The site on this target, a type II toxin-antitoxin system PemK/MazF family toxin from Lactobacillaceae, poses a mixed chemical problem. Its strands place hydrophobic side chains beside charged ones, while its loops offer asparagine, serine and exposed backbone. A binder has to cover the nonpolar surface without leaving buried polar groups short of partners.

The target sequence is: MTQNTPKQGDIVFVDAEPHLDKEYGGHNFNNGNIRRPLIVLSNDDYNEATGMVIGMFVTSSDNFMNEMLKPFADFESGVKGNIVLWQLPTYDAAACHLEVVGHAKSSLVKELKQAATDLFN

The starting binder, a 118-residue nanobody, is: EVQLVESGGGLVQPGGSLRLSCAASGFTFRIFGMSWVRQAPGKGLEWIGRIFSSSYTDYNPSLKSLVTISRDNSKNTLYLQMNSLRAEDTATYYCARAGYDDDDMDYWGQGTTVTVSS

Predicted complex (target, then binder):
């Protein structure tokens, strides 16, 4: 079976909580961590070459008062929440057990890339 | 659209057992965590437990010995097995889809009522 490399715009789930990787624990990475959805923004070449992804989380929190949160719903995957526009987390796709569940519209991805660029201006 | 439909409630004698089901549709069931919550008449919500996408489970300590949560990803179904039922277990039982933050639940079923009575 060939594992697909994540693509820009993919809606993915990752193990986003800090792992208890302390030696005394020896715990399985899936032993109760809440997985978080992330919209991949890094381009396909980067993702393939590095095995990494950079993107923006979707939070299920009801805190909608922040301009840096963008409402989001993807009916195909069932992911709903707010995109966190003020963070650009980076993950090793294999280590975080990344799983693709959908793909965001090109227009949304363009908007999110602009929001990401704005963080550096 | 996300839908969660509980079933299996009804009248059961004290000491009895019951298995509740929650049929899920409108989302990729296997990747989401799921929870069971109950509400006794006139009382607040009581969290029973949750099952992660890995099938790892976490329970309310006060109910841990009485309940077992399981899932069948091939049938998009969540289960709650309850044993040694008592009158205080009379409640409406809800399944809910776990959110991405701790203690968050973003979609709820309509509930199924369990009555434990002689």
């Amino acid at each position: 079976m060939t594992q697909n490399t994540p693509k820009q715009g993919d809606i993915v789930f990752v193990d986003a909580e800090p792992h208890l990787d302390k030696e005394y624990g020896g715990h399985n990475f899936n032993n109760g961590n809440i997985r978080r959805p992330l919209i991949v923004l890094s381009n396909d070449d980067y993702n393939e070459a590095t095995g990494m992804v950079i993107g923006m989380f979707v939070t299920s929190s009801d805190n909608f008062m922040n301009e840096m949160l963008k409402p989001f719903a993807d009916f195909e995957s069932g992911v709903k929440g707010n995109i966190v526009l003020w963070q650009l987390p980076t993950y090793d796709a294999a280590a975080c057990h990344l799983e693709v569940v959908g793909h965001a519209k090109s227009s949304l991805v363009k908007e999110l890339k602009q929001a990401a660029t704005d963080l550096f201006n | 659209e996300v839908q969660l439909v509980e079933s299996g409630g009804g009248l059961v004698q004290p000491g009895g057992s019951l298995r509740l089901s929650c049929a899920a549709s409108g989302f990729t069931f296997r990747i989401f965590g799921m929870s069971w919550v109950r509400q006794a008449p006139g009382k607040g919500l009581e969290w029973i437990g949750r099952i992660f996408s890995s099938s790892y489970t976490d329970y309310n300590p006060s109910l841990k010995s009485l309940v077992t949560i399981s899932r069948d990803n091939s049938k998009n179904t969540l289960y709650l097995q309850m044993n040694s039922l008592r009158a205080e277990d009379t409640a409406t039982y809800y399944c809910a889809r776990a959110g991405y933050d701790d203690d968050d639940m973003d979609y709820w079923g309509q509930g199924t009522t369990v009555t434990v009575s002689s």

Nothing here is measured in a lab: every structure and every effect comes from a computed prediction. Residues are numbered sequentially along each chain, not by an antibody scheme. Each step makes its substitutions in the running best binder, initially the starting design, whose placement on the target is uncertain.

## Step 1: Y56L+Y100L

What is the predicted net effect of Y56L+Y100L on binding?

A net loss. Leucine replaces a tyrosine in each of the binder loops CDR2 and CDR3, removing rings and hydroxyls. Neither design docks reliably, so contacts cannot explain the loss, and the two substitutions cannot be judged separately.

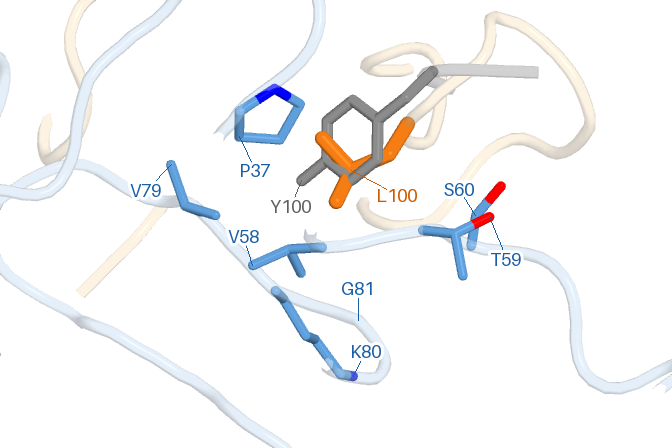
Y100L near target P37, V58, S60 and K80, with the old side chain gray, the new one orange and target residues blue. Throughout, dashed lines are the polar contacts of just the one model drawn; some don't hold up in repeat predictions, and the text doesn't count them.

## Step 2: Y100S

Is Y100S expected to be a help, a hindrance or neither for binding?

A hindrance. Serine keeps a hydroxyl in CDR3 but gives up the ring and its reach. Bulk may matter here, though there is no dependable pose to confirm it.

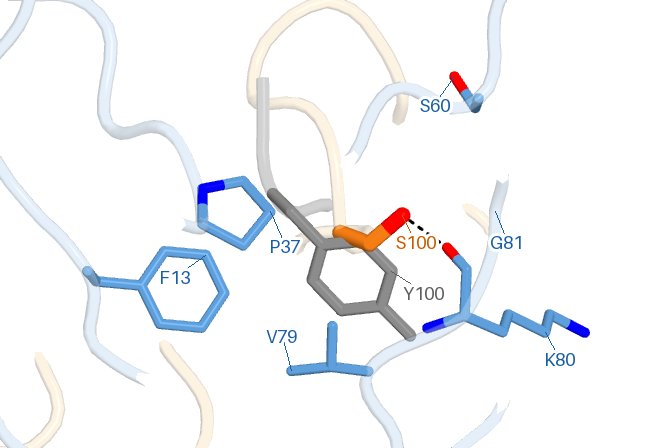
Y100S near target F13, P37, S60 and K80, with the old binder laid onto the new pose.

## Step 3: G99V

Could G99V weaken the predicted interaction?

Yes, it likely does. Branched valine may restrict a CDR3 conformation that glycine permits, but the placement is too uncertain to tell.

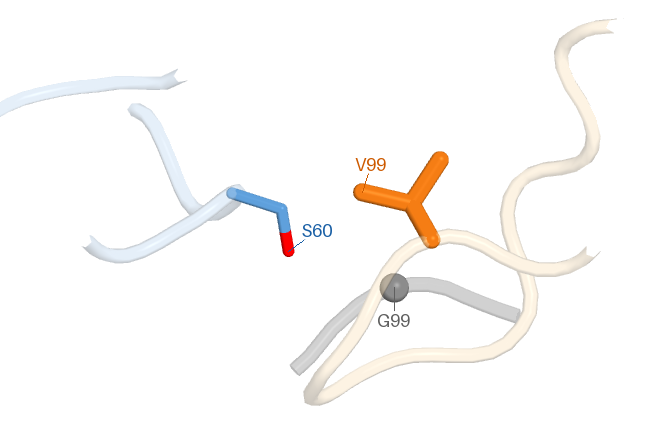
G99V beside target S60.

## Step 4: D101Y

If D101Y is introduced, does computed binding go down?

Yes, it drops. CDR3 trades a small, negatively charged side chain for a large aromatic one. With neither version settled on the target, no particular contact can be blamed.

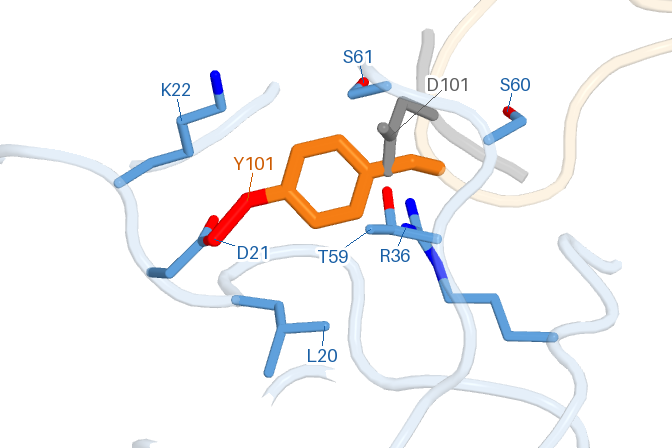
D101Y among target D21, K22, R36, T59 and S60.

## Step 5: S54P

Is S54P predicted to let the binder engage the target more strongly?

No, less strongly. Proline removes a hydroxyl and a backbone hydrogen-bond donor and stiffens CDR2. Any of these could contribute, and no trustworthy contacts distinguish them.

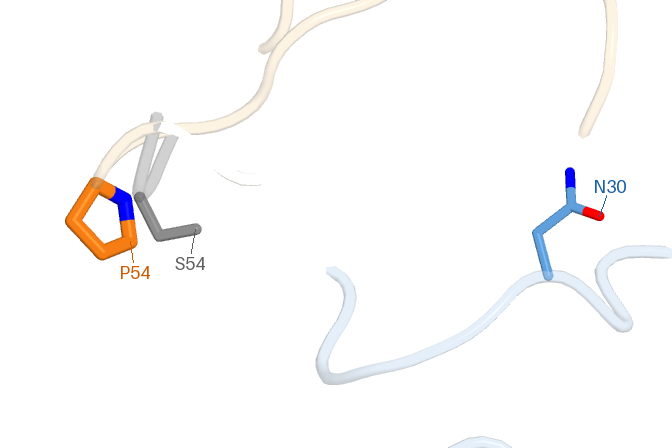
S54P beside target N30.

## Step 6: Y56F

What net effect does Y56F have on modelled binding?

Essentially none. The hydroxyl of this CDR2 tyrosine seems dispensable at this stage, although the pose remains in doubt. The starting design stays the running best.

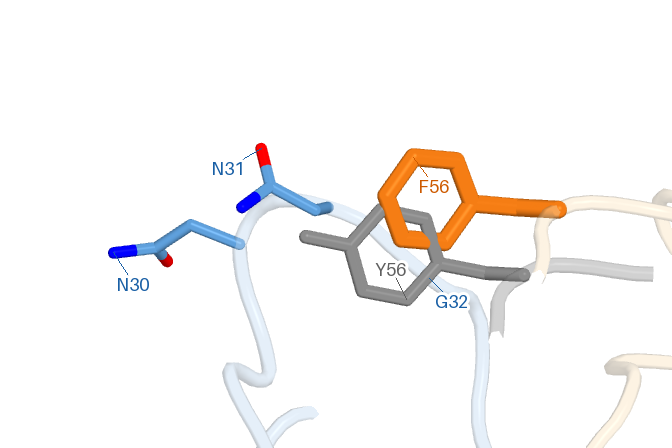
Y56F near target N30, N31 and G32.

## Step 7: S53T+R97F

Does S53T+R97F help predicted binding, hinder it or do neither?

It hinders it. CDR2 gains a methyl group, while the base of CDR3 swaps a positive charge for a hydrophobic ring. Either could be responsible, and no reliable interface is available to inspect.

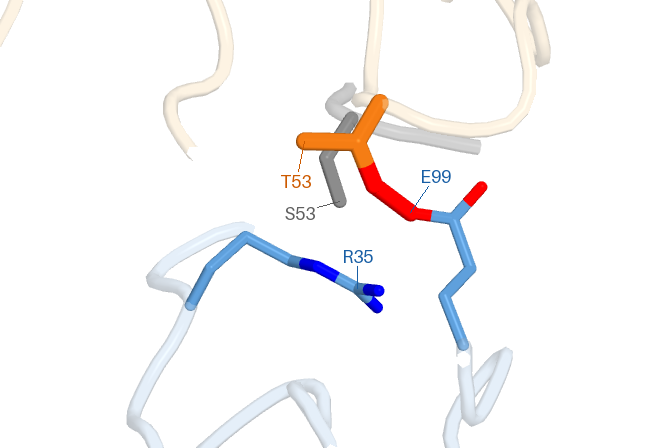
S53T near target R35 and E99, with the old binder laid onto the new pose.

## Step 8: I31W

Could I31W loosen the binder's modelled hold on the target?

Yes, it probably does. Tryptophan may be too bulky for this CDR1 position, an inference from size alone, since both poses are uncertain.

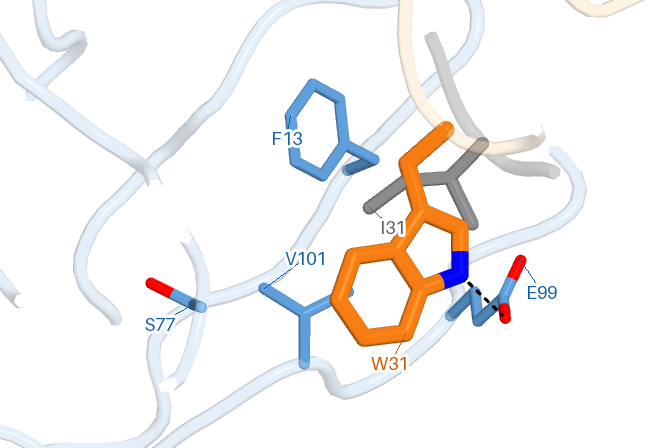
I31W near target F13, S77, E99 and V101.

## Step 9: F32Y

With F32Y in place, does predicted binding fall?

No, it rises, and this variant becomes the running best. The binder now takes a well-defined pose, with Y32 of CDR1 resting against target F13. The added hydroxyl may suit a partly exposed spot while the ring supplies aromatic packing. Phenylalanine has that ring too, however, so the contact does not fully explain the gain.

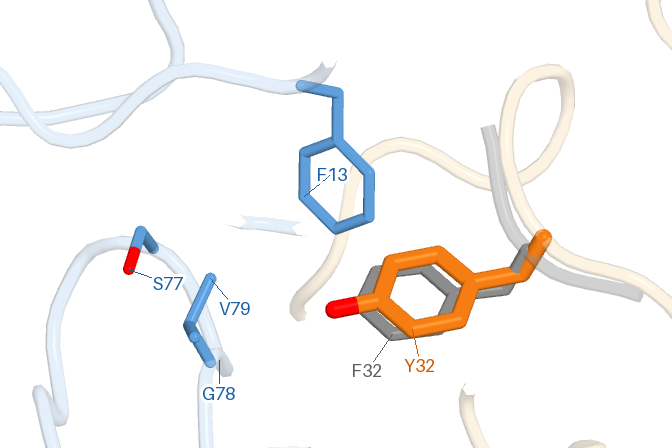
F32Y near target F13, S77, G78 and V79.

## Step 10: R30N+F52N

Is R30N+F52N expected to make the binder engage more strongly?

No, less strongly. In CDR1, R30 forms a salt bridge with target E99, which the shorter, neutral asparagine hardly reaches. In CDR2, F52 lies against target G32 and I34, whereas its replacement packs against target F29 and hydrogen-bonds to that residue's backbone.

Other contacts shift too. Binder R50, D101 and D102 gain contacts with target F29, S60 and N30, respectively, but binder Y56 leaves target G32, and the backbone of binder Y100 loses its hydrogen bond to target R36. The gains apparently fail to cover the losses, though neither substitution is isolated.

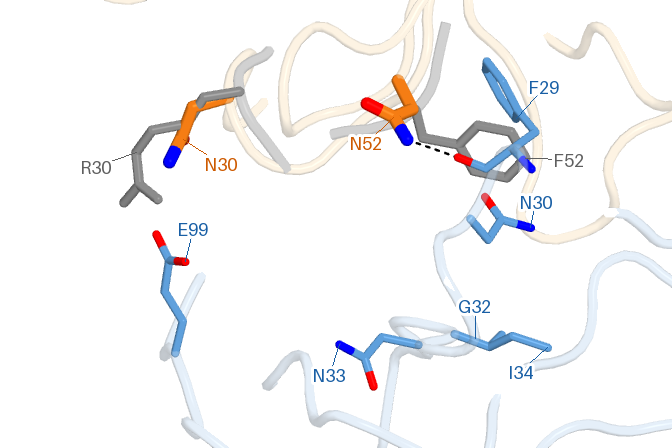
R30N+F52N with target F29, G32, I34 and E99.

## Step 11: T28Y

On balance, what does T28Y do to computed binding?

It brings a net loss. T28 in CDR1 only grazes target V101, and tyrosine makes fuller contact with it. Meanwhile, binder E1 loses its packing against target F75, suggesting that making room for the ring disturbs the fit elsewhere.

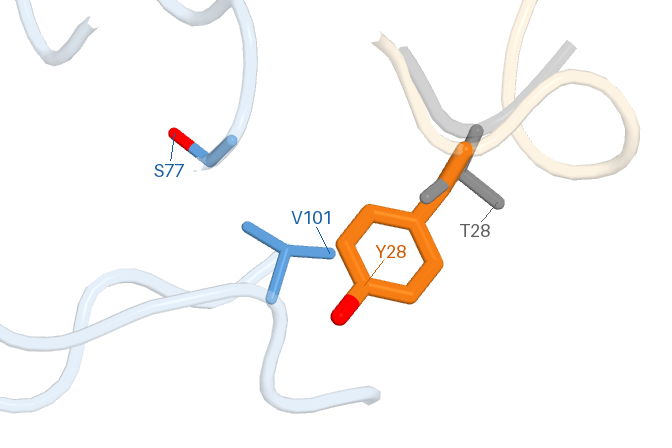
T28Y near target S77 and V101.

## Step 12: Y100F

What is the predicted verdict on Y100F for binding: help, hindrance or neither?

A major hindrance. Binder Y100 nestles against target F13, P37, V58, T59 and S60. Its backbone hydrogen-bonds to target R36 and S60, and its hydroxyl to the backbone of target K80. Phenylalanine lacks only that hydroxyl, yet the pose becomes unreliable, so the bond to K80 probably anchors the ring.

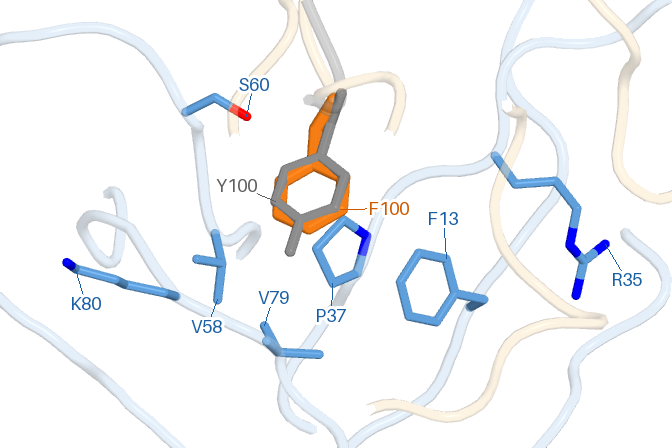
Y100F among target F13, P37, V58, S60 and K80.

## Step 13: S54L

Might S54L weaken the modelled interaction?

Yes, and severely. S54 in CDR2 brushes target N31, G32 and N33, and with leucine the binder no longer docks convincingly. A larger, greasy side chain is plausibly a poor match for this polar loop.

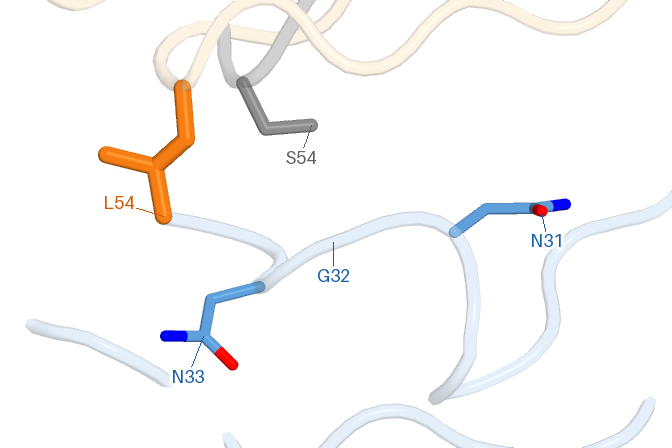
S54L beside target N31, G32 and N33.

## Step 14: S54T

Does predicted binding go down with S54T?

No, it holds steady. Where serine only skims the target loop, threonine hydrogen-bonds to the backbone of target N31. A small polar residue seems tolerated, but the new bond brings no clear benefit, and the running best keeps serine.

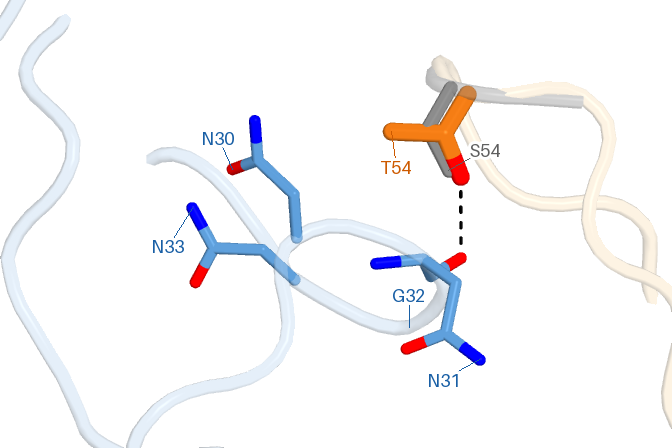
S54T beside target N30, N31, G32 and N33.

## Step 15: D101Y

With Y32 now present, will D101Y let the modelled binder engage more strongly?

No, far less strongly. Binder D101 forms a salt bridge with target R36 and hydrogen-bonds to target T59 and the backbone of target S61, while its own backbone bonds to target S60. With tyrosine, no dependable pose remains. A compact carboxylate seems to fit this polar cluster as a neutral ring cannot, consistent with step 4.

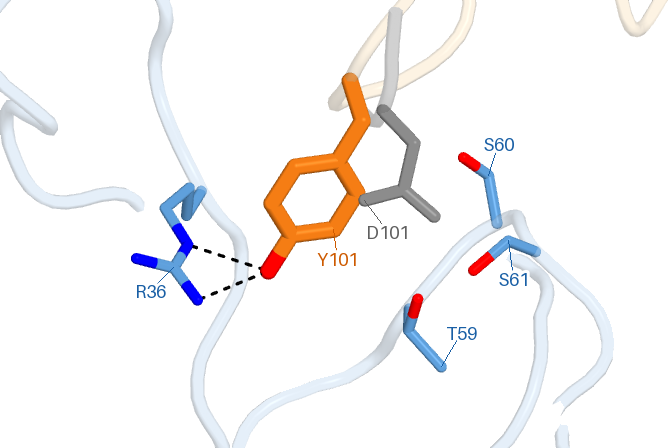
D101Y among target R36, T59, S60 and S61.

## Step 16: R97I

What net change in binding is expected from R97I?

A large loss. R97 reaches from the base of CDR3 to hydrogen-bond with the backbone of target G78. An isoleucine side chain cannot do this, and the binder's placement becomes uncertain. Arginine's reach and polarity probably matter, which would also fit the loss when R97F accompanies S53T.

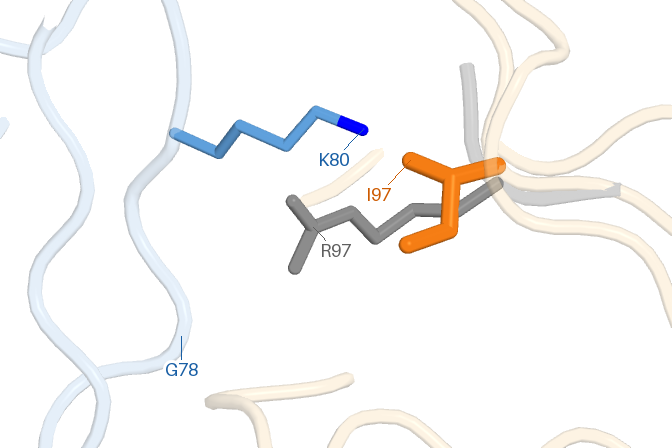
R97I near target G78 and K80, with the variant laid onto the earlier design's pose.

## Step 17: Y100N+D101Y

Is Y100N+D101Y a help, a hindrance or neither for computed binding?

A severe hindrance. The pair removes both the ring lying against target F13, P37 and V58 and the charge paired with target R36, leaving no well-defined pose. D101Y is very damaging alone, so the share due to Y100N is unknown.

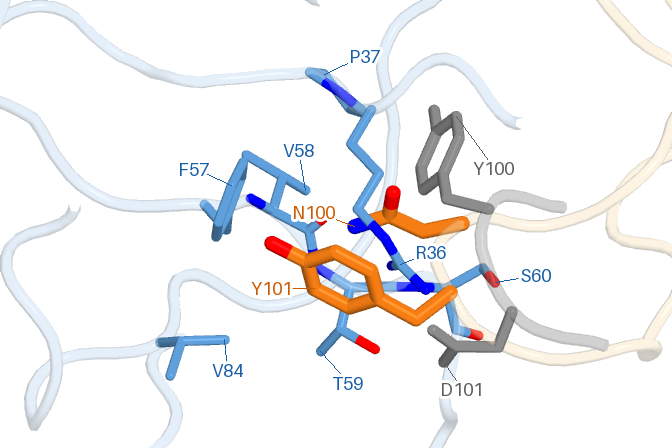
Y100N+D101Y near target R36, P37, V58 and S60, with the variant laid onto the earlier design's pose.

## Step 18: I31L+S55G

Could I31L+S55G weaken the interaction in the prediction?

Unlikely; it is predicted to strengthen it, and both substitutions join F32Y in the running best. In CDR1, I31 sits against target F13, and leucine keeps that contact while also reaching target E99. Position 55 in CDR2 has no consistent target contact as either serine or glycine. Leucine's shape may fit better, or glycine may ease the loop's turn, but neither can be credited alone.

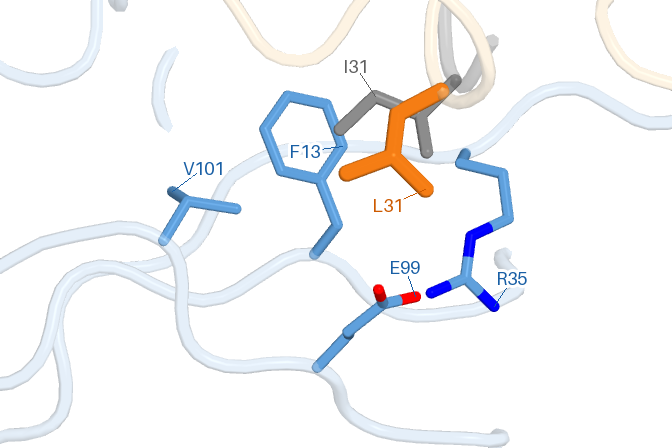
I31L near target F13, R35, E99 and V101.

## Step 19: S54D

If S54D is introduced, does modelled binding drop?

No, it goes up, and the substitution is carried forward. Serine makes only glancing contact with target G32 and N33. Aspartate packs against both and hydrogen-bonds to the backbone of N33, and neighbouring binder S53 gains a bond to that backbone too. Since proline and leucine do worse and threonine changes little, this position seems to suit a short polar side chain, with aspartate perhaps best shaped to meet the loop.

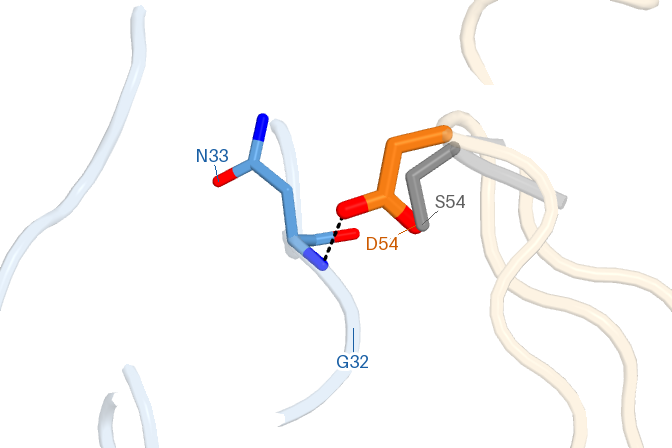
S54D beside target G32 and N33.

## What the target wants

The best design overall carries I31L+F32Y+S54D+S55G. Its predicted binding is far better than the starting design's, and its interface is confidently modelled.

Its sequence is: EVQLVESGGGLVQPGGSLRLSCAASGFTFRLYGMSWVRQAPGKGLEWIGRIFSDGYTDYNPSLKSLVTISRDNSKNTLYLQMNSLRAEDTATYYCARAGYDDDDMDYWGQGTTVTVSS

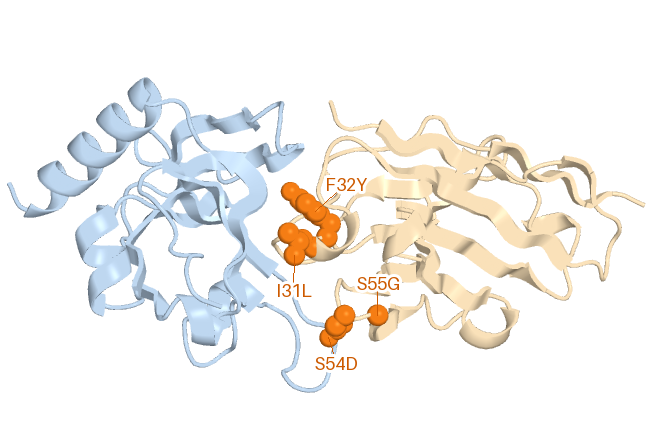
The whole final complex, with the target pale blue, the binder pale orange and side chains that differ from the start as orange spheres.

The predictions favor an interface anchored by CDR3. Binder position 100 calls for tyrosine, with its ring against target F13, P37 and V58 and its hydroxyl bonded to the backbone of target K80. Position 101 favors aspartate, facing target R36 and the T59 to S61 stretch, and position 97 favors arginine, reaching the backbone of target G78.

In CDR1, the predictions favor tyrosine at 32 and a medium-sized aliphatic residue at 31, both against target F13. In CDR2, they favor aspartate at 54, against target G32 and N33. Binder R30, paired with target E99, and binder F52, lying on target H27, G32 and I34, look worth keeping, although they are tested only together. Likewise, glycine at 55 is supported only alongside I31L.

The predictions argue against removing the ring or hydroxyl of binder Y100, or trading the charges at 97 and 101 for hydrophobic or aromatic groups. They also disfavor leucine or proline at binder position 54, valine at 99, and large aromatics at 28 or 31, even where the extra bulk adds a contact.